Researcher: An asparagine at the tip of a helix sits in the middle of our site on the TrfB-related DNA-binding protein from Azohydromonas. The binder is a nanobody, numbered sequentially along its chain.

Target: MAKASMTAEEFDVVRERLVKMTPDNAAAARKVLVDGIPPIEVAQQCNMSKQRLNGILNSVRAAANGVPVSWVRVEVWVPPELVQQVRDIEERAKAKLGGTPQ

Starting nanobody: QVQLVESVGGLVQPGDSLRLSCAASGPSAGINAMAWFRQVPGKEREFVSHINIFGDTNYADSVEGRFTISRDSAKRTVYLQMNTLAPEDTAAYYCAAVALGKFPGTRPSDYDSWGQGTLVTVSS

In silico complex, binder last:
């Protein structure tokens, strides 16, 4: 079920953070996120694979949440006493993204 | 910069339900996530719930299953449906927001804008 996730104005704000994204890729993402067109249909209209389009959409979602598209999610088992150290690693990494380092 | 206007809270009985709303207005910079926090007298401000622009939700353990957050993106409004209220839910409830491009965490410092708070009292 396709539903728009963003207004055009919201998409434009996020788009500005994706300076390396081509206009064609941005237009494809806009069709899904703003216009609410199903991803399968957009991939066909733009002559790209579903995997290619999903990568483009994930770039937009990452930018909206302040997470670089190059970051990876990892899932690990750790002893309970180390959980805070794992969270600290993430917090330090995010702090470096949050603006001017001290 | 974003202004947040919360609905009026209330005085309710244990087991009752209450719905809070928070509407965002102001600059068109865009909001990634809106959140609810609460502060019980004598304690630190505590995360209750947040919802981001894509509809992803998160809840504090103490309210999961009883509270539901939702968002009307067209109106830039977030709602908190609070069911099965108990005296320990008595608190000042604060709406918060964080801009597009920023991570919506569970700490007060993760949020850019705050409402004035609204009091919810559950009789004991």

How do they meet?

Modeller: The structures are models, so every effect on binding is a prediction too. That asparagine, target N65, hydrogen-bonds to binder N32 in CDR1 and, backbone to backbone, to F103 in CDR3. Binder L100 rests against target E10, V13, V14 and A64, while I53 and F54 in CDR2 cover the area around target M6. Each step is compared with the baseline, the best design so far.

Researcher: Take G101→L + T106→R in CDR3. Binder G101 makes a backbone hydrogen bond with target A64, and T106 has no lasting contact.

Modeller: The pair comes out ahead in the prediction and becomes the baseline. L101 keeps that bond and adds contact with target V14 and R17, plausibly covering surface that glycine leaves bare. R106 lies against target R87 despite their like charges, and binder N52 gains a hydrogen bond to target N65. Neither mutation can be credited alone.

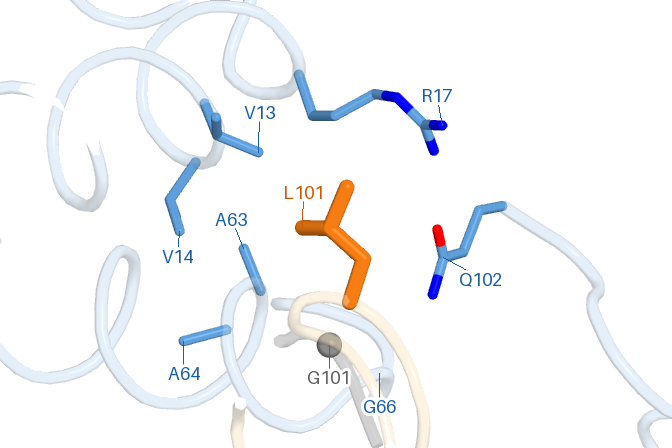
G101→L near target V14, R17 and A64, with the old side chain gray, the new one orange and target residues blue. The close-ups each come from a single predicted structure, whose polar contacts are dashed; the text goes by what most predictions agree on, which may be fewer bonds.

Researcher: What about N52→Y + R106→Q? Binder N52 in CDR2 bonds to target N65, and R106 leans on target R87.

Modeller: That comes out behind in the prediction. Both new residues only graze those partners. Losing the hydrogen bond may cost more than easing the charge repulsion returns.

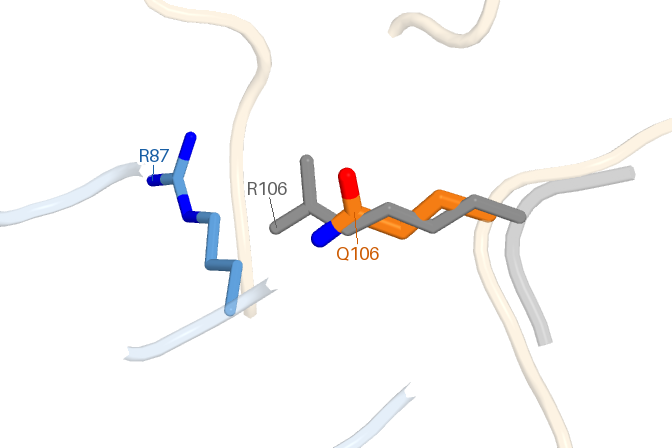
R106→Q beside target R87.

Researcher: And N32→S + L101→K? Binder N32 bonds to target N65 and the A64 backbone, while L101 contacts V14 and R17.

Modeller: The prediction puts it far behind, with no reliable placement on the target. Serine may be too short for those bonds, and lysine would bring positive charge toward target R17.

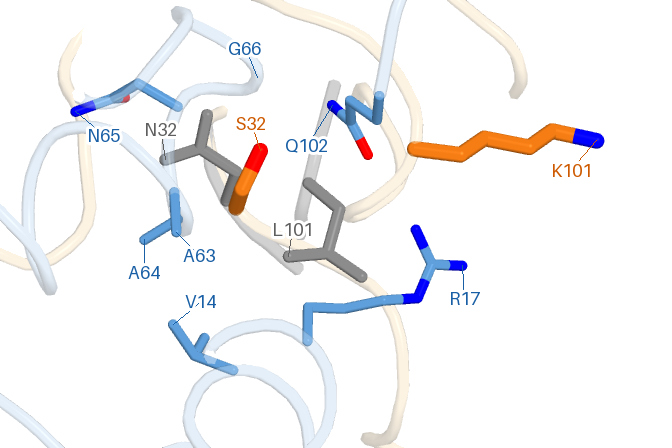
N32→S + L101→K overlaid on the earlier pose, near target R17, A64 and N65.

Researcher: Consider F54→L + R106→Y. Binder F54 spans target S5, M6, R61 and A64, and R106 meets R87.

Modeller: It falls behind. Y106 contacts target R87 and E91, with a backbone hydrogen bond to the latter, but L54 keeps only R61. The N32 bond to target A64 and the F103 bond to target N65 also disappear. Leucine probably cannot cover what the flat ring does.

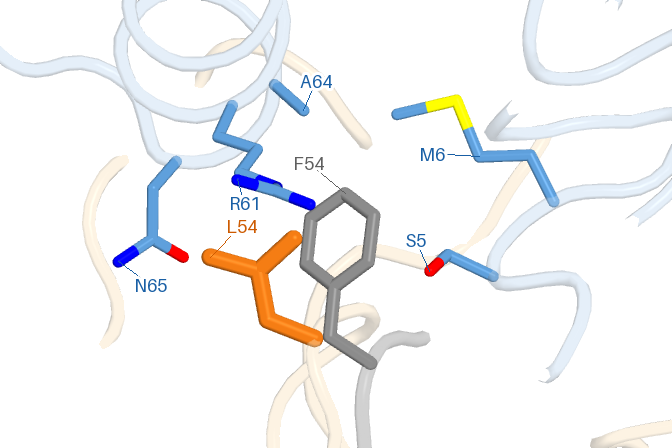
F54→L among target S5, M6, R61 and A64.

Researcher: How about I53→V + L101→I? Binder I53 sits against target M6 and E10, and L101 against V14 and R17.

Modeller: This one comes out behind. V53 only brushes the target, and I101 keeps R17 and the backbone bond but loses V14. Binder F54 trades target S5 for L33, and the N52 hydrogen bond goes. Side-chain length and branching both seem to matter.

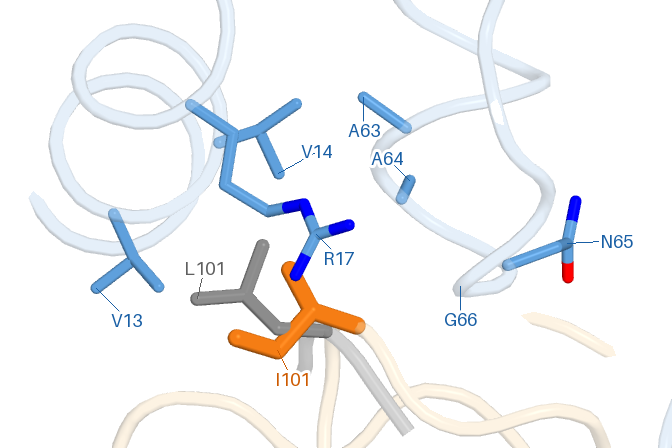
L101→I near target V14, R17 and A64.

Researcher: Next is Y59→F + K102→I. Binder Y59 in CDR2 skims target R87, and K102 in CDR3 skims A64, N65 and G66.

Modeller: It lands far behind in the prediction, without a dependable pose. Such faint contacts don't explain the loss.

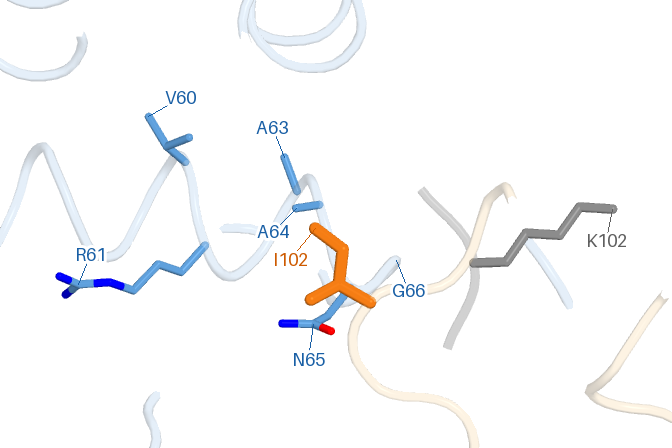
K102→I overlaid on the earlier pose, near target A64, N65 and G66.

Researcher: What of F54→R + L100→A? Binder F54 covers the patch by target M6 and R61, and L100 the one by V13 and V14.

Modeller: The variant comes out far behind, and its position is uncertain. Arginine would face target R61 and alanine would shed most of a nonpolar side chain, so both patches may suffer.

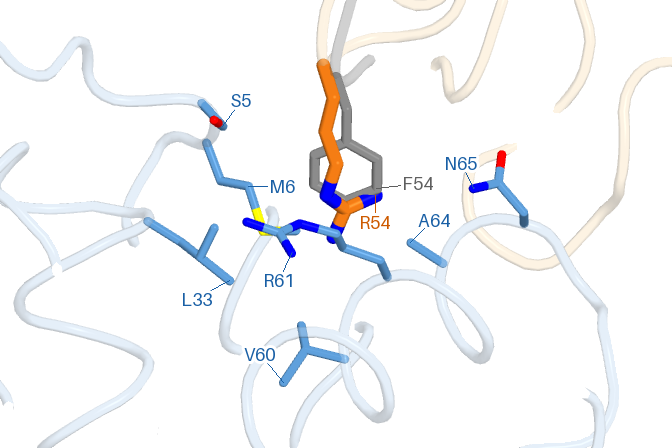
F54→R overlaid on the earlier pose, near target M6, R61 and A64.

Researcher: Suppose N52→Y + L101→Y, replacing the binder's hydrogen bond to target N65 and its leucine against V14 and R17.

Modeller: Far behind is where the prediction leaves it, with no trustworthy arrangement. Either ring could be too bulky, and Y52 also appears in an earlier losing pair.

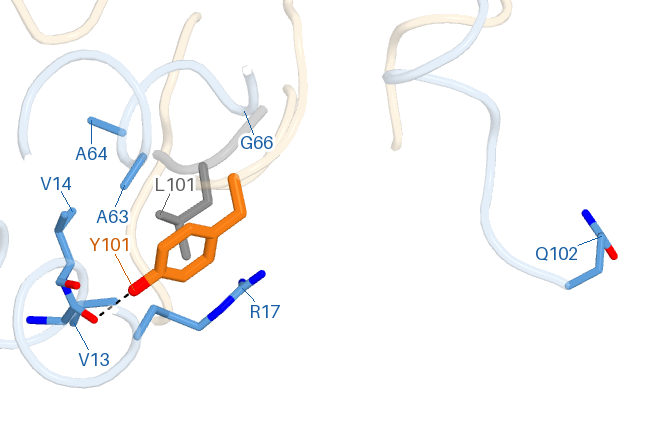
L101→Y near target V14, R17 and A64.

Researcher: And F103→Y + R106→S? Binder F103 bonds to the target N65 backbone and touches V67 and K94, while R106 meets R87.

Modeller: That comes out about level, so the baseline stays. Y103 retains the backbone bond and K94 but loses V67, and S106 has no stable partner. The effects may be small, or may cancel.

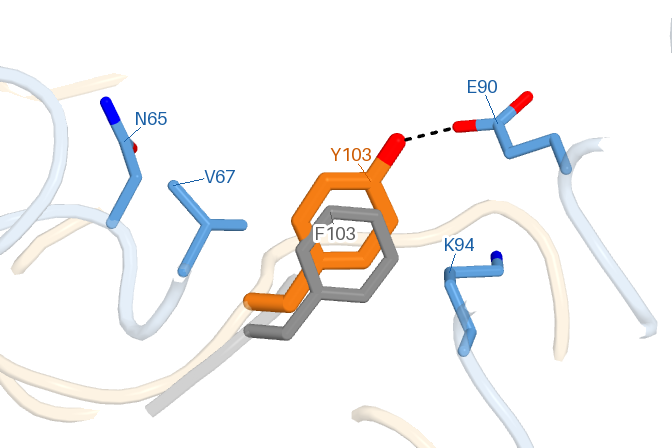
F103→Y among target N65, V67, E90 and K94.

Researcher: Take D56→L + L101→F. Binder D56 in CDR2 forms a salt bridge with target R73, and L101 lies against V14 and R17.

Modeller: The pair finishes far behind, with no convincing pose. Leucine cannot form that bridge, and a ring at 101 may again fit poorly.

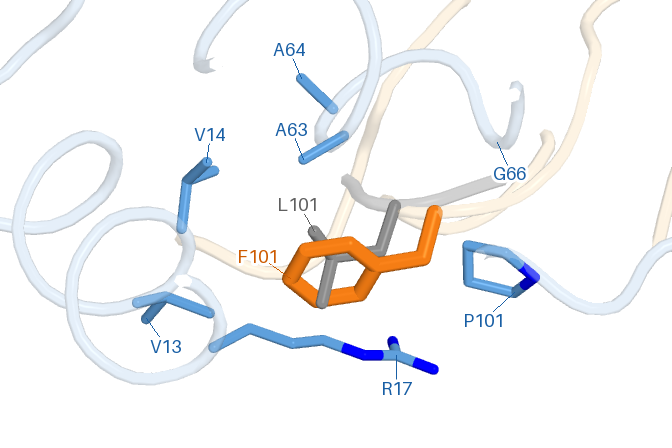
L101→F near target V14, R17 and A64.

Researcher: What about F54→Y + L101→Y? Binder F54 lies by target M6 and R61, and L101 by V14 and R17.

Modeller: It comes out far behind in the prediction and has no settled placement. Every variant with an aromatic at 101 fares this way, which points to that position, though the hydroxyl at 54 could contribute.

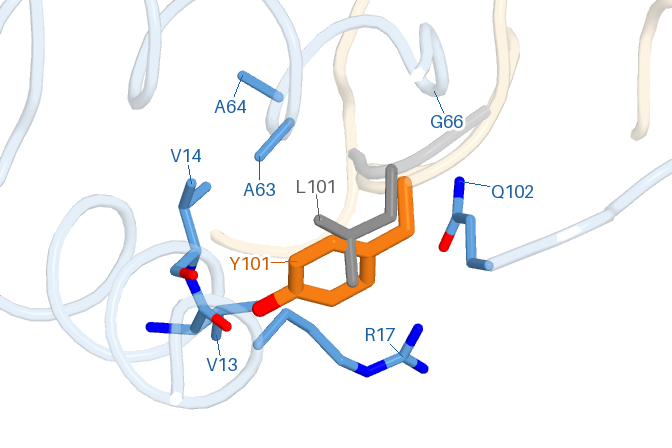
L101→Y overlaid on the earlier pose, near target V14, R17 and A64.

Researcher: Consider D56→N + F103→Y. Binder D56 pairs with target R73, and F103 meets N65, V67 and K94.

Modeller: The prediction puts this ahead, and both mutations carry forward. N56 hydrogen-bonds to target R73 in place of the salt bridge. Y103 keeps the old contacts and adds a hydrogen bond to target E90, whose carboxylate suits a hydroxyl. Binder R107 and D110 also gain salt bridges to target E91 and K94. Y103 with S106 is only level, so its benefit may depend on context.

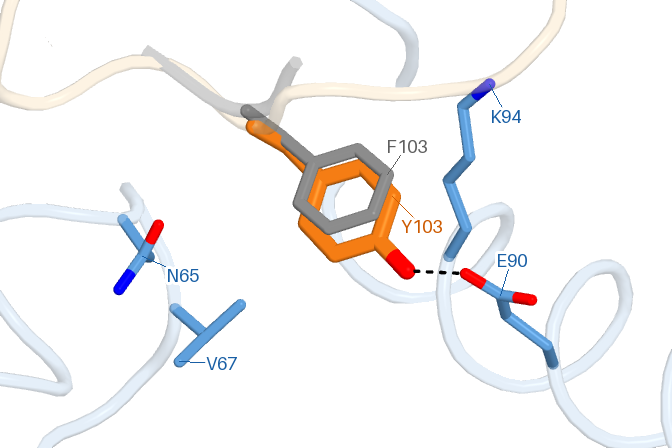
F103→Y beside target N65, V67, E90 and K94.

Researcher: And N58→R + Y59→F in CDR2? Binder N58 has no regular partner, and Y59 just grazes target R87.

Modeller: They come out ahead and form the new baseline. R58 makes a salt bridge with target E90, F59 has no lasting contact, and binder Y103 now reaches target L97. The long, positive arginine is the likelier contributor, though it isn't isolated.

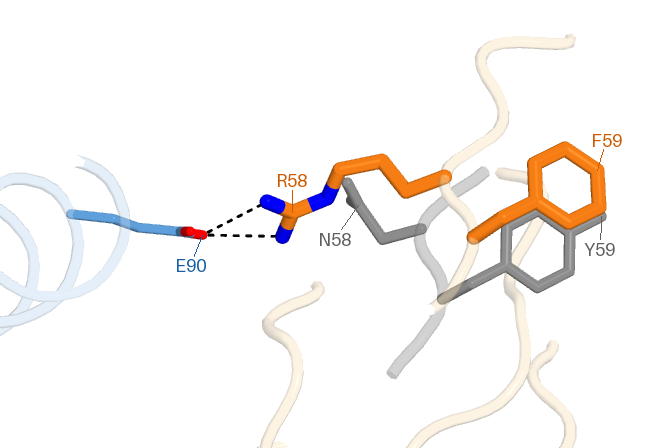
N58→R + Y59→F, shown with target E90.

Researcher: How does N52→T + K102→L fare? Binder N52 bonds to target N65, and K102 lightly brushes A64 through G66.

Modeller: It drops far behind, with no credible pose. Threonine may miss the hydrogen bond. Both variants with a nonpolar residue at 102 lose heavily, so the lysine may matter in ways its contacts don't show.

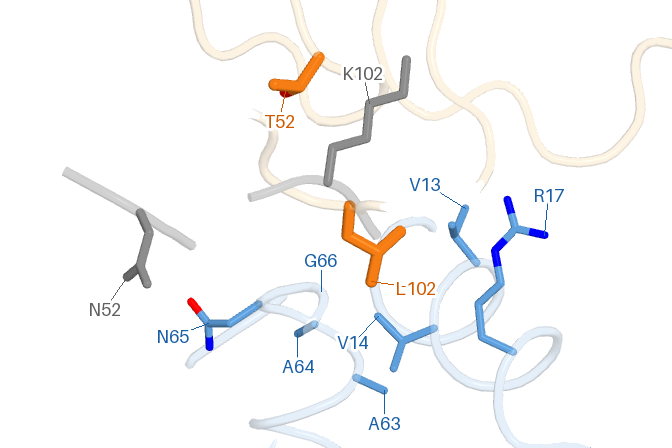
N52→T + K102→L near target A64, N65 and G66.

Researcher: Take A29→V + N56→M. Binder A29 in CDR1 skims target E10 and V13, and N56 rests against R73.

Modeller: The prediction is essentially unchanged, and the baseline holds. V29 only grazes target V13, while M56 still lies against R73. Both positions seem to have some latitude.

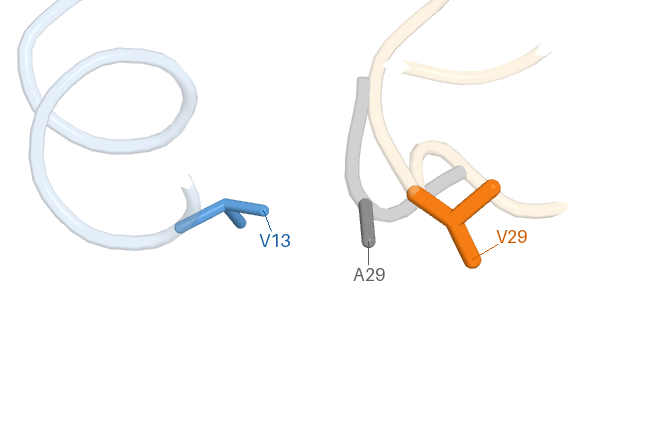
A29→V beside target V13.

Researcher: What of N56→T + R107→M? Binder N56 touches target R73, and R107 in CDR3 bridges to E91 while sitting near the positive K94.

Modeller: It comes out roughly even, so neither is kept. Both new residues make only glancing contact. Losing the attraction to target E91 may be offset by losing the repulsion from K94.

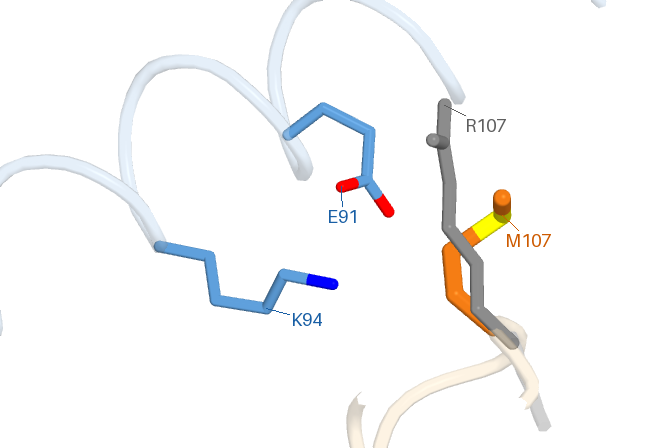
R107→M near target E91 and K94.

Researcher: Next is F54→L + Y103→F. Binder F54 covers target S5, M6, R61 and A64. Y103 bonds to E90 and the N65 backbone and touches V67, K94 and L97.

Modeller: This comes out behind in the prediction. L54 again keeps only target R61, and F103 loses its hydrogen bonds and L97. Binder I53 also slips off target M6. Both mutations plausibly loosen the fit.

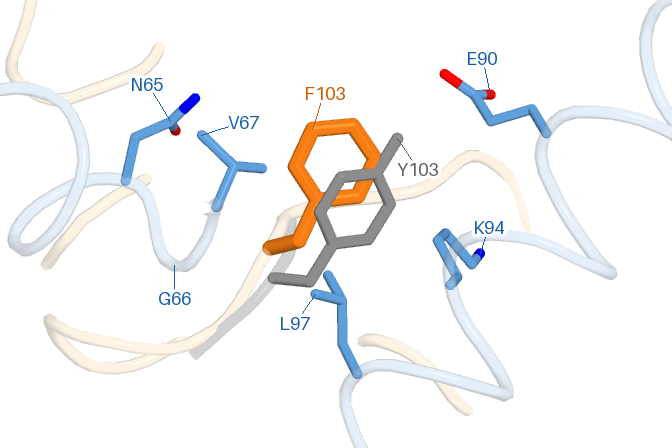
Y103→F among target N65, V67, E90, K94 and L97.

Researcher: And Y103→F + P104→R? Binder Y103 bonds to target E90 and N65, and P104 in CDR3 nestles against N65.

Modeller: The result is far behind, with no reliable pose. Other variants with F103 keep a pose, so suspicion falls on losing the proline, which may brace the loop.

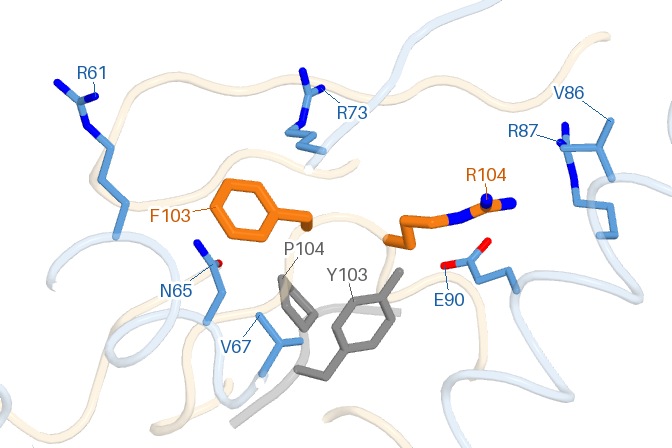
Y103→F + P104→R overlaid on the earlier pose, near target N65, R87 and E90.

Researcher: What about Y103→F + R106→S? Binder Y103 gives its hydroxyl to target E90, and R106 lies against R87.

Modeller: It comes out behind. F103 keeps the backbone bond to target N65 but loses the E90 hydrogen bond and L97, and S106 makes no consistent contact. The hydroxyl probably helps here, although R106 may too.

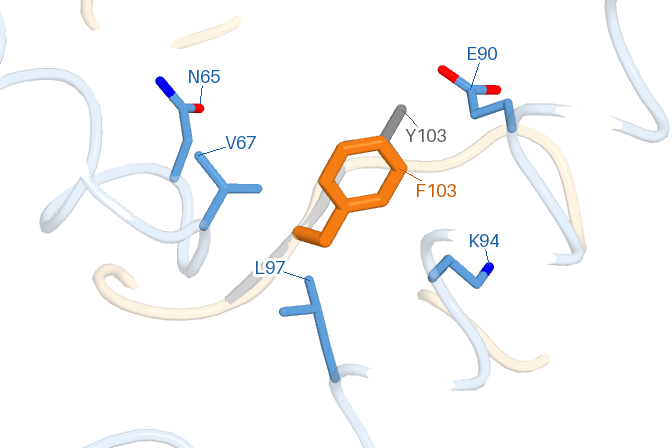
Y103→F beside target N65, V67, E90, K94 and L97.

Researcher: Which design leads overall?

Modeller: The one carrying D56→N + N58→R + Y59→F + G101→L + F103→Y + T106→R. It comes out far ahead of the start in the prediction, with a confidently modelled interface.

Its sequence: QVQLVESVGGLVQPGDSLRLSCAASGPSAGINAMAWFRQVPGKEREFVSHINIFGNTRFADSVEGRFTISRDSAKRTVYLQMNTLAPEDTAAYYCAAVALLKYPGRRPSDYDSWGQGTLVTVSS

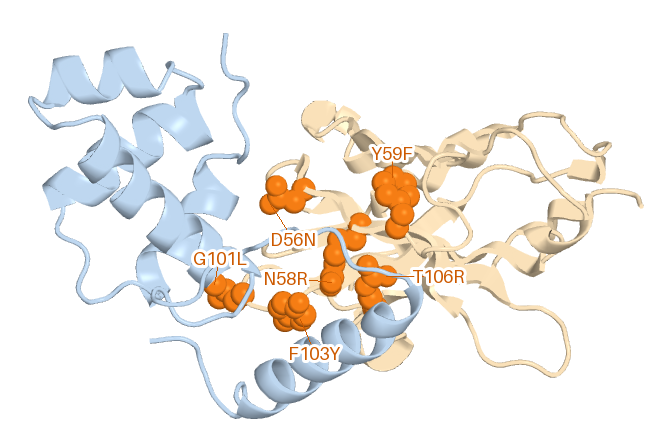
The final complex, with the target pale blue, the binder pale orange and side chains that differ from the start as orange spheres.

Researcher: So what does this target want from a binder?

Modeller: The predictions favor hydrogen bonds around target A64 and N65, from binder asparagines 32 and 52 and the backbone at 101 and 103, with P104 alongside. They favor leucines at 100 and 101 over target V13 and V14, and I53 and F54 by target M6. Target E90 suits a tyrosine hydroxyl from 103 and an arginine from 58, while binder D110 and D61 complement target K94 and R87. Positions 29, 56 and 107 look more forgiving.

Since the mutations come in pairs, blame is inferred, but the predictions argue against rings or positive charge at 101, smaller side chains at 53, 54 or 100, nonpolar residues at 102, and replacing N32, N52 or P104.